# Editing a nanobody against a rhodanese domain-containing protein

The starting design is a nanobody that sits on its target mainly through CDR2 and CDR3. The target is a rhodanese domain-containing protein from Phycisphaerales, possibly just one domain of it. All structures and binding changes here are computed predictions, not experimental observations.

Target sequence: MNDRPALTDQGLPERYFLKEEWELTPRNVKAMLDAGEDFVLIDCRMEQEYQLVHIAGSTLHILQKIGDDLPDLVDDYADKKVVCYCHHGARSMQMTAILRDAGVPDTWAMAGGIDLWAIDIEPGMVRY

Starting nanobody: EVQLVESGGGLVQAGGSLRLSCVASGINANLKAMAWYRQPPGNERDWVATIFGGITFYADSVKGRFTVSRDNAKNTLYLQMNSLEPEDTATYYCWDLDRLIWGQGTLVTVSS

Predicted structure:
């Protein structure tokens, strides 16, 4: 059973320390989607997690397999804004660092991952 | 800080069984999304099984022979391995998908 923490007016749990140079909030990402902004949303979880539930419009690029995909991702996304998410945020922070280092400088991690998204943005999504 | 420690590996003949354990210790060591990987000698780590939300998934090579489970009261992840084959020889690791931590591994050797 996953709890539903109290959220700040920015949509973050009170004890969550947002890394402003690296992270966007789920509310930021939702606003970008609603506005039709040109960005890439990457789900960096395992395939089985994606099959259970994922954010519509996301593309799966599994963190543990990123070495295989990296040259193509850089070719495709170097000039784009990229937002990565995972379950709670740790994997997407690693993915963000990898992509920035490889030549995709406008890459961000979504704070709190799909779990926070399910709490604040899409109530009713399966949580695990 | 949470640590994962695997145990239960050893030498077993083909057709045999072993049960591996992965114990999580530390403050707030609750298990959520977990996986088993294995590293055959001289090779990269391969995915074996994943468990999250009461749902389990398996690599094709182990379906029907391996079962992942957990005991949340003991913060312990298990891998029951039946009908072992020589190609199952590997160091087995548990992996916490949310904390990004690996255990130290436990060696399984399956002799023909």
């Amino acid at each position: 059973m996953n709890d539903r923490p109290a959220l700040t007016d920015q949509g973050l749990p009170e004890r969550y320390f947002l890394k402003e140079e690296w992270e966007l909030t789920p509310r930021n990402v939702k606003a970008m989607l609603d506005a039709g902004e040109d960005f890439v949303l990457i789900d960096c979880r395992m395939e089985q997690e994606y099959q259970l539930v994922h954010i519509a419009g996301s593309t799966l690029h599994i963190l543990q397999k990123i070495g295989d995909d990296l040259p193509d991702l850089v070719d495709d996304y170097a000039d784009k804004k990229v937002v990565c998410y995972c379950h709670h945020g740790a994997r997407s922070m690693q993915m963000t660092a990898i992509l920035r280092d490889a030549g995709v400088p406008d890459t961000w991690a979504m704070a709190g991952g799909i779990d926070l998204w399910a709490i604040d943005i899409e109530p009713g999504m399966v949580r695990y | 800080e949470v640590q994962l420690v695997e145990s239960g590996g050893g030498l077993v003949q083909a057709g045999g069984s072993l049960r591996l354990s992965c114990v999580a210790s530390g403050i707030n060591a609750n298990l959520k999304a977990m996986a088993w990987y294995r590293q055959p000698p001289g090779n990269e780590r391969d995915w074996v099984a994943t468990i999250f939300g009461g749902i389990t998934f398996y690599a094709d090579s182990v379906k029907g022979r391996f079962t992942v489970s957990r005991d949340n009261a003991k913060n312990t992840l298990y891998l029951q391995m039946n009908s072992l084959e020589p190609e199952d020889t590997a160091t087995y690791y548990c992996w916490d998908l949310d904390r990004l931590i690996w255990g130290q591994g436990t060696l399984v050797t399956v002799s023909s």

Numbering runs sequentially along each chain, not by an antibody scheme. In CDR2, Phe52, Ile55 and Phe57 cover the target's helical Gln48, Glu49 and Leu52, with Phe52 also reaching its Tyr128. Framework Trp47 rests against the target's Met46 and Gln48. In CDR3, Leu97, Asp98 and Leu100 gather around the target's Arg91, between them also meeting its Met46, His87, His88, Ala90 and Gln94.

Each variant adds one edit to the running best, initially this design, and is compared with it.

## 1. Binder Lys32, CDR1

The edit p.Lys32Asn gives a predicted loss. Lysine only grazes the target's His88, and the shorter, neutral asparagine leaves the nanobody without a reliable placement. So faint a contact does not explain the result.

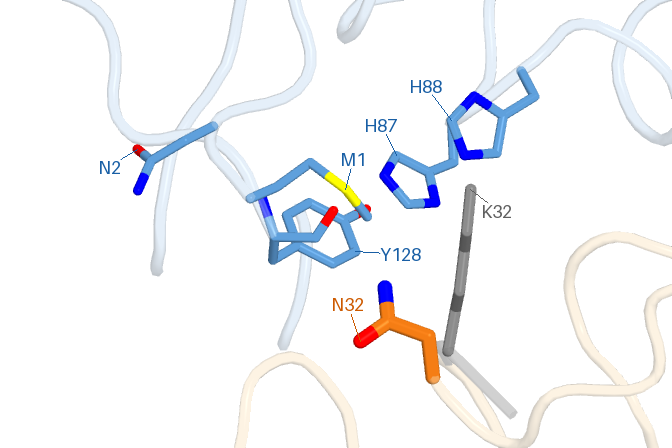
The site of p.Lys32Asn, with the old side chain gray, the new one orange, and target residues including His87 and His88 blue. Each close-up shows one of several predicted models, with close polar atoms joined by dashes; only those that persist from model to model count as bonds in the text.

## 2. Binder Leu97, CDR3

With p.Leu97Tyr, the predicted loss is large. Leucine lies against the target's Met46 and Arg91 and makes a backbone hydrogen bond to Arg91. The variant cannot be docked with confidence; a long, rigid ring may not fit without displacing that backbone.

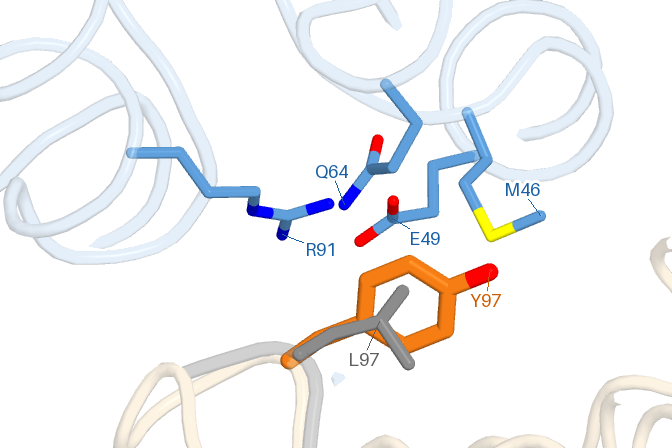
The p.Leu97Tyr variant laid onto the earlier pose, near target Met46, Glu49 and Arg91.

## 3. Binder Asp98, CDR3

A large predicted loss follows p.Asp98Glu. Aspartate forms a salt bridge with the target's Arg91, hydrogen-bonds to its His87 and nestles against both His87 and His88. Glutamate keeps the charge but yields no dependable pose, suggesting that an extra methylene carries the carboxylate out of register.

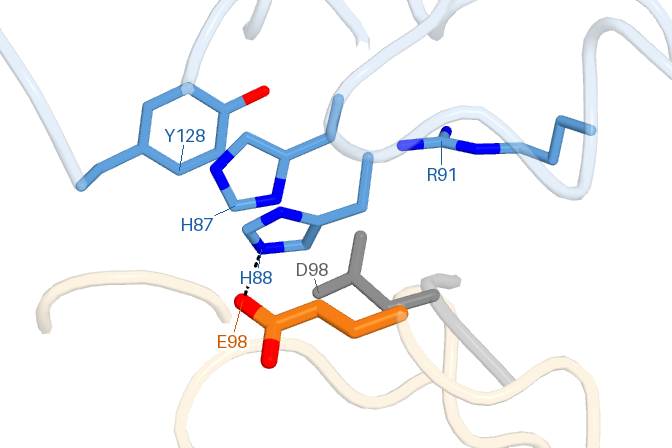
The p.Asp98Glu edit beside target His87, His88 and Arg91.

## 4. Binder Ile55, CDR2

For p.Ile55Thr, the model predicts a loss. Isoleucine makes a hydrophobic contact with the target's Leu52. Threonine, though also β-branched, is smaller and more polar, and probably covers that leucine less well. Its placement remains uncertain.

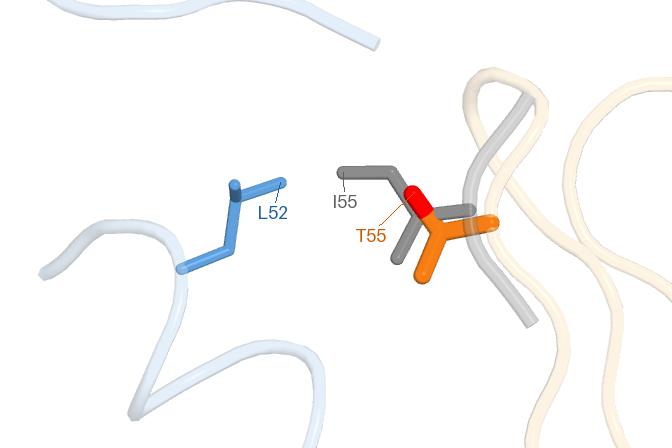
The p.Ile55Thr edit next to target Leu52.

## 5. Binder Phe52, CDR2

The edit p.Phe52Asn brings a large predicted loss. Phenylalanine sits among the target's Gln48, Glu49, Leu52 and Tyr128, and no convincing complex emerges with asparagine. Despite the polar neighbours, this spot seems to need a nonpolar surface, which a small amide cannot supply.

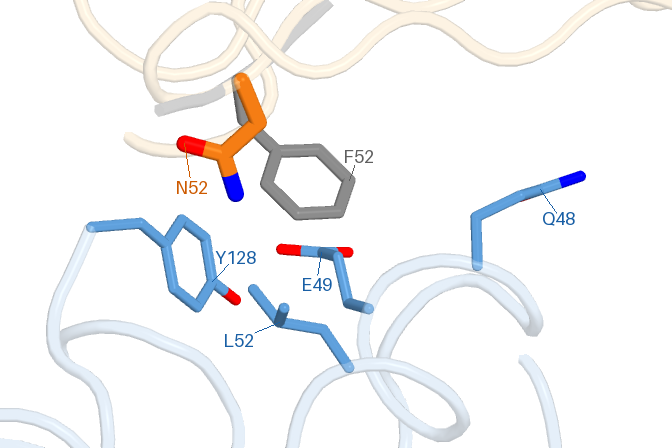
The p.Phe52Asn variant laid onto the earlier pose, among target Gln48, Glu49, Leu52 and Tyr128.

## 6. Binder Leu100, CDR3

Introducing p.Leu100Glu causes a large predicted loss. Leucine leans on the target's helical Ala90, Arg91 and Gln94. An acid near arginine might look attractive, but the model cannot settle on a pose. This position probably provides hydrophobic cover, making a charge costly to bury.

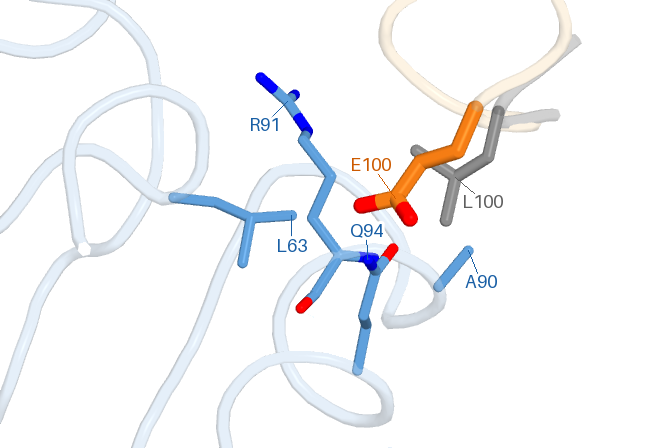
The p.Leu100Glu edit facing target Ala90, Arg91 and Gln94.

## 7. Binder Ile55, CDR2

With p.Ile55Tyr comes a predicted gain, and this variant becomes the running best. Tyrosine meets the same partner as isoleucine, the target's Leu52. Its broad ring may cover that leucine more fully, which would fit the loss with the smaller threonine.

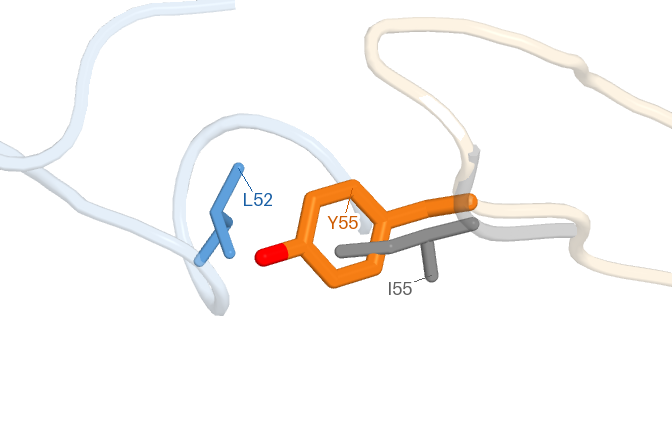
The p.Ile55Tyr edit alongside target Leu52.

## 8. Binder Phe57, CDR2

The edit p.Phe57Tyr produces a large predicted loss, so Phe57 stays. Its ring lies on the target's Gln48, and adding a hydroxyl leaves the binding mode unresolved. The oxygen may lack room or a hydrogen-bond partner, though the contacts do not establish either.

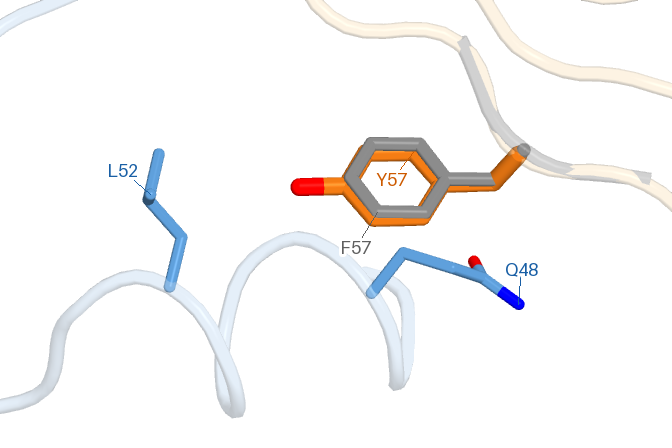
The p.Phe57Tyr variant laid onto the earlier pose, near target Gln48 and Leu52.

## 9. Binder Leu100, CDR3

A predicted gain accompanies p.Leu100Ile, which joins Tyr55 in the running best. Isoleucine keeps leucine's contacts with the target's Ala90, Arg91 and Gln94, while the binder's Leu97 now reaches target Glu49. Unlike glutamate, it preserves the hydrophobic surface, and branching closer to the backbone may seat CDR3 better.

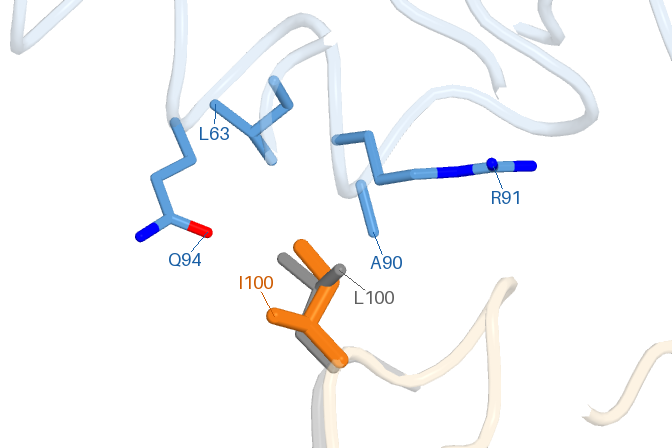
The p.Leu100Ile edit against target Ala90, Arg91 and Gln94.

## 10. Binder Thr50, CDR2

For p.Thr50Met, the result is a predicted loss. Threonine only brushes the target's Met46 and Gln48, whereas methionine presses against both. However, the binder's Tyr37, Trp47 and Leu97 all lose contact with Met46, so the longer side chain seems to crowd out existing packing.

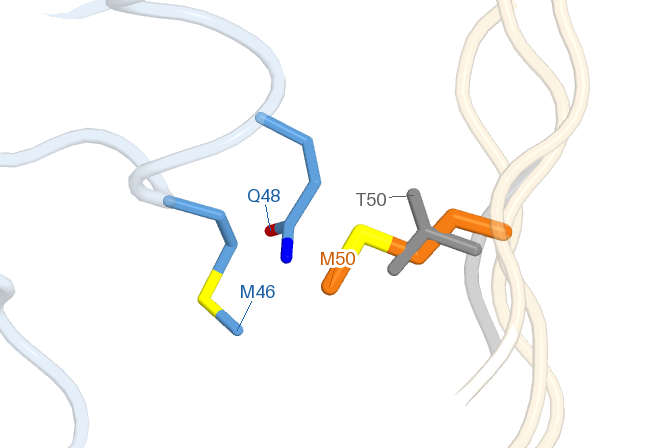
The p.Thr50Met edit beside target Met46 and Gln48.

## 11. Binder Phe52, CDR2

The edit p.Phe52Leu delivers a large predicted gain and is carried into the running best. Leucine gives up the target's Gln48 but keeps its Glu49, Leu52 and Tyr128. Elsewhere, the binder's Ala33 picks up target Tyr128, its Thr50 meets Gln48, and its Tyr55 reaches Val126.

In exchange, the binder's Tyr37 and Trp47 leave target Met46, and its Leu97 stops packing against Arg91. A smaller side chain that remains hydrophobic, unlike asparagine, plausibly lets the surrounding loops settle closer.

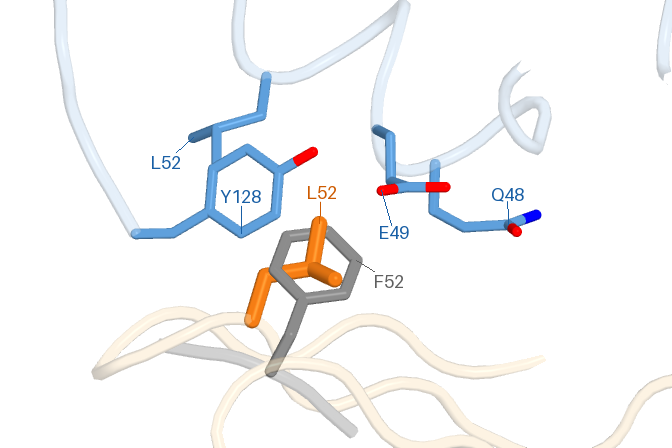
The p.Phe52Leu edit among target Gln48, Glu49, Leu52 and Tyr128.

## 12. Binder Ala33, CDR1

With p.Ala33Phe, there is a predicted loss. Alanine touches the target's Tyr128; phenylalanine adds its His87 and His88, and the binder's Ala35, Tyr37 and Trp47 gain target Met46. But the binder's Thr50 leaves target Gln48, and its Leu52 and Phe57 leave target Leu52. The ring may wedge CDR2 away from more valuable contacts.

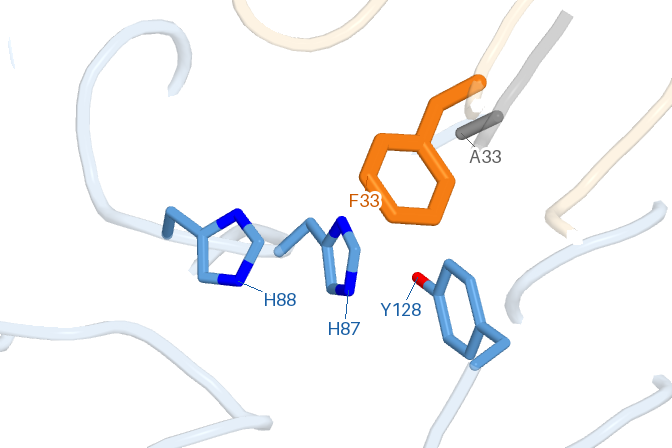
The p.Ala33Phe edit near target His87, His88 and Tyr128.

## 13. Binder Thr50, CDR2

A large predicted loss comes with p.Thr50His. Threonine now rests on the target's Gln48; histidine keeps that contact, adds a hydrogen bond to it and reaches target Met46. The binder's Ile100 gains target Ala90 and its Asp98 moves away from the like-charged target Glu49, but its Phe57 loses target Leu52. These mostly favorable changes hardly explain the outcome, though methionine's result also suggests that bulk is unwelcome here.

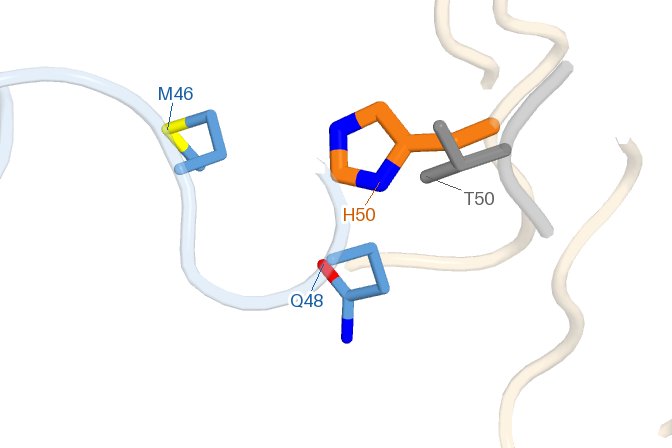
The p.Thr50His edit next to target Met46 and Gln48.

## 14. Binder Tyr55, CDR2

The edit p.Tyr55Met results in a large predicted loss. Tyrosine spans the target's Leu52 and Val126, while methionine holds only Leu52. As with Phe33, the binder's Thr50, Leu52 and Phe57 shed contacts on that target helix. Gains at target Met46, His88 and Ala90 do not compensate, suggesting that a rigid ring braces CDR2 better than a flexible chain.

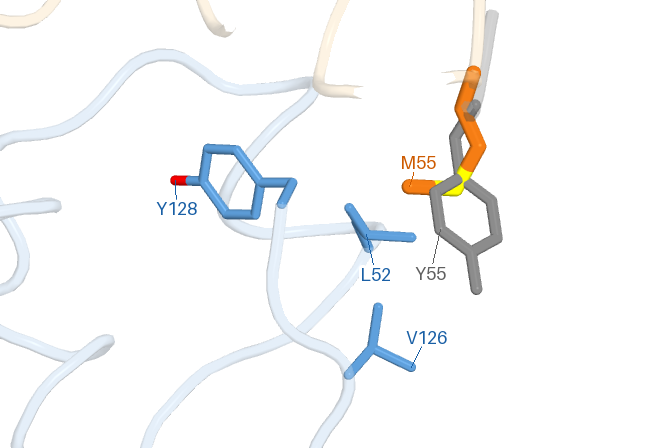
The p.Tyr55Met edit facing target Leu52 and Val126.

## 15. Binder Leu52, CDR2

For p.Leu52His, the predicted loss is large. Leucine fits among the target's Glu49, Leu52 and Tyr128, while histidine gives no trustworthy arrangement. Like asparagine, it probably puts polar atoms where hydrocarbon is preferred.

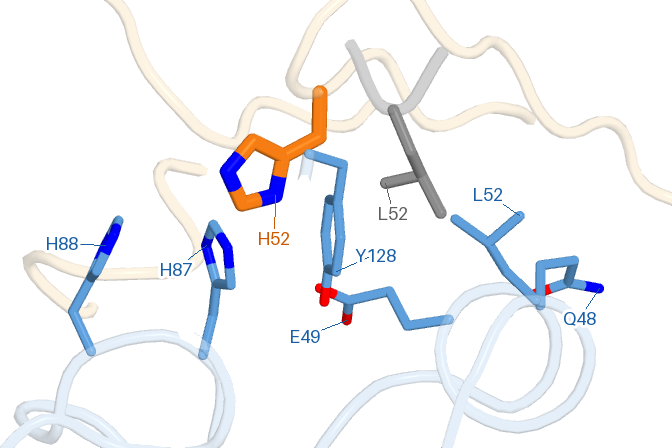
The p.Leu52His edit among target Glu49, Leu52 and Tyr128.

## 16. Binder Gly53, CDR2

Making p.Gly53Leu leads to a predicted loss. Glycine scarcely reaches the target's Tyr128, and leucine makes a fuller contact, but the binder's Phe57 slips off target Leu52. Glycine may allow a loop conformation that leucine strains.

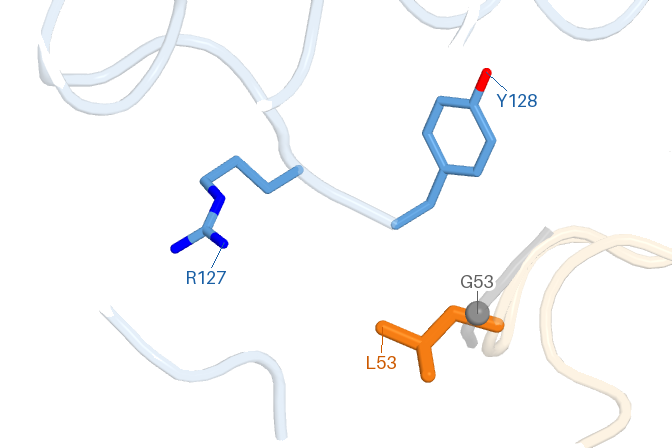
The p.Gly53Leu edit beside target Arg127 and Tyr128.

## 17. Binder Leu52, CDR2

The edit p.Leu52Tyr incurs a large predicted loss. Leucine's fit against the target's Glu49, Leu52 and Tyr128 gives way to an ill-defined pose. Tyrosine restores phenylalanine's bulk and adds a polar group, both of which this position appears to disfavor.

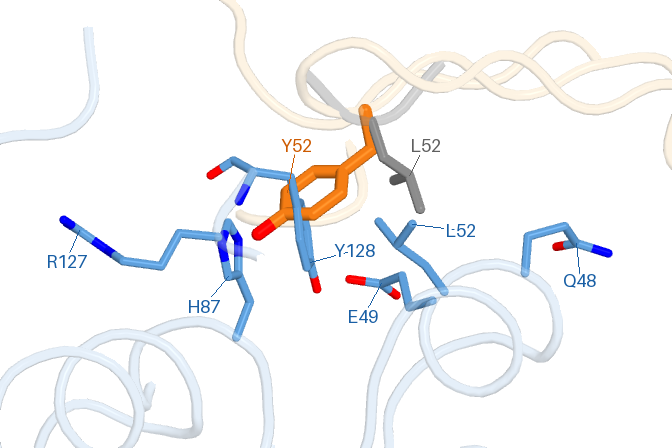
The p.Leu52Tyr variant laid onto the earlier pose, near target Glu49, Leu52 and Tyr128.

## 18. Binder Asp98, CDR3

With p.Asp98Arg, the model predicts a large loss. Aspartate lies near the target's negative Glu49, so reversing the charge could relieve repulsion. But the Arg91 salt bridge and His87 hydrogen bond disappear, and arginine merely skims the target's His87, His88 and Arg91. A new contact between binder Phe57 and target Gln51 is apparently little compensation.

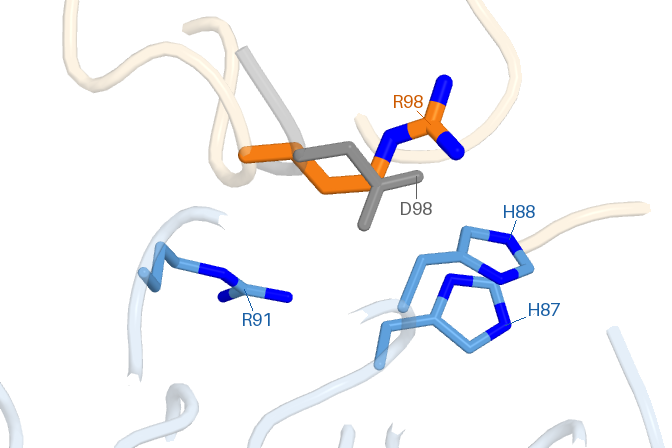
The p.Asp98Arg edit near target His87, His88 and Arg91.

## 19. Binder Asp98, CDR3

A large predicted loss results from p.Asp98Lys, and the nanobody has no secure placement. Lysine cannot replace aspartate as a salt-bridge partner for the target's Arg91. Together with glutamate and arginine, this suggests that both negative charge and short reach matter.

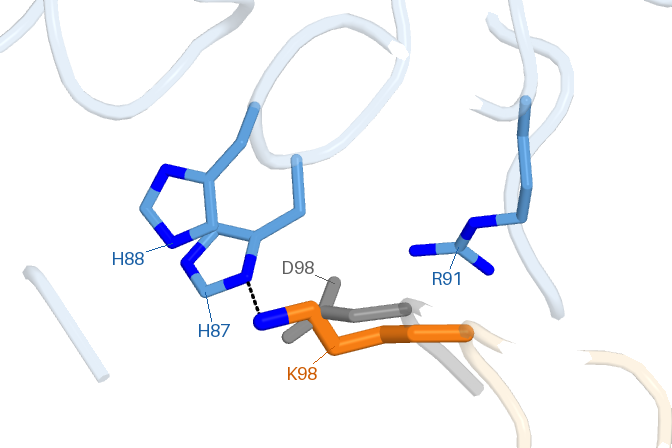
The p.Asp98Lys edit beside target His87, His88 and Arg91.

## The final design

The overall best is variant 11, carrying p.Phe52Leu, p.Ile55Tyr and p.Leu100Ile. It shows a large predicted gain over the start, with a confidently modelled interface.

Final nanobody: EVQLVESGGGLVQAGGSLRLSCVASGINANLKAMAWYRQPPGNERDWVATILGGYTFYADSVKGRFTVSRDNAKNTLYLQMNSLEPEDTATYYCWDLDRIIWGQGTLVTVSS

In this model, the binder's Lys32 touches the target's Met1 and hydrogen-bonds to its backbone, a possible reason for the loss with asparagine. The binder's Trp95 meets target Gln64, and its Ile100 packs only against Arg91.

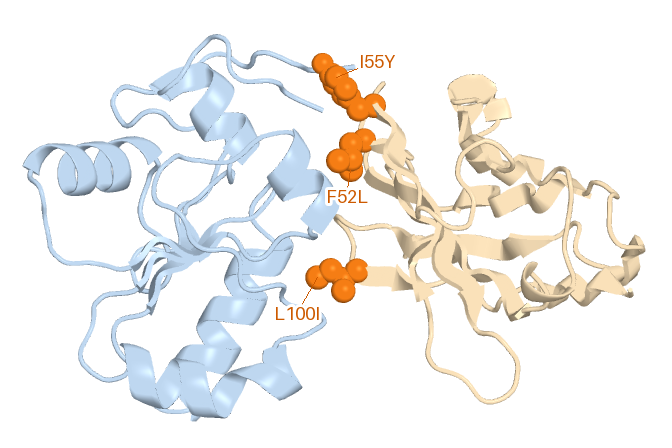
The whole final complex, with the target pale blue, the binder pale orange and the side chains that differ from the start as orange spheres.

## What this target wants from a binder

The predictions favor two anchors. One is hydrophobic CDR2 packing around the target's Leu52: a compact leucine at binder position 52 that also meets Glu49 and Tyr128, a tyrosine at 55 reaching Val126, and a phenylalanine at 57 reaching Gln48. The other is CDR3 around the target's Arg91: a short acid at binder position 98 that also engages His87, flanked by leucine at 97 and isoleucine at 100.

They also favor keeping the binder's Lys32 and leaving its Ala33, Thr50 and Gly53 small, since larger residues at those three sites make new contacts while disturbing others. They argue against polar side chains at binder position 52, threonine or methionine at 55, tyrosine at 57 or 97, a longer or positive side chain at 98, and an acid at 100.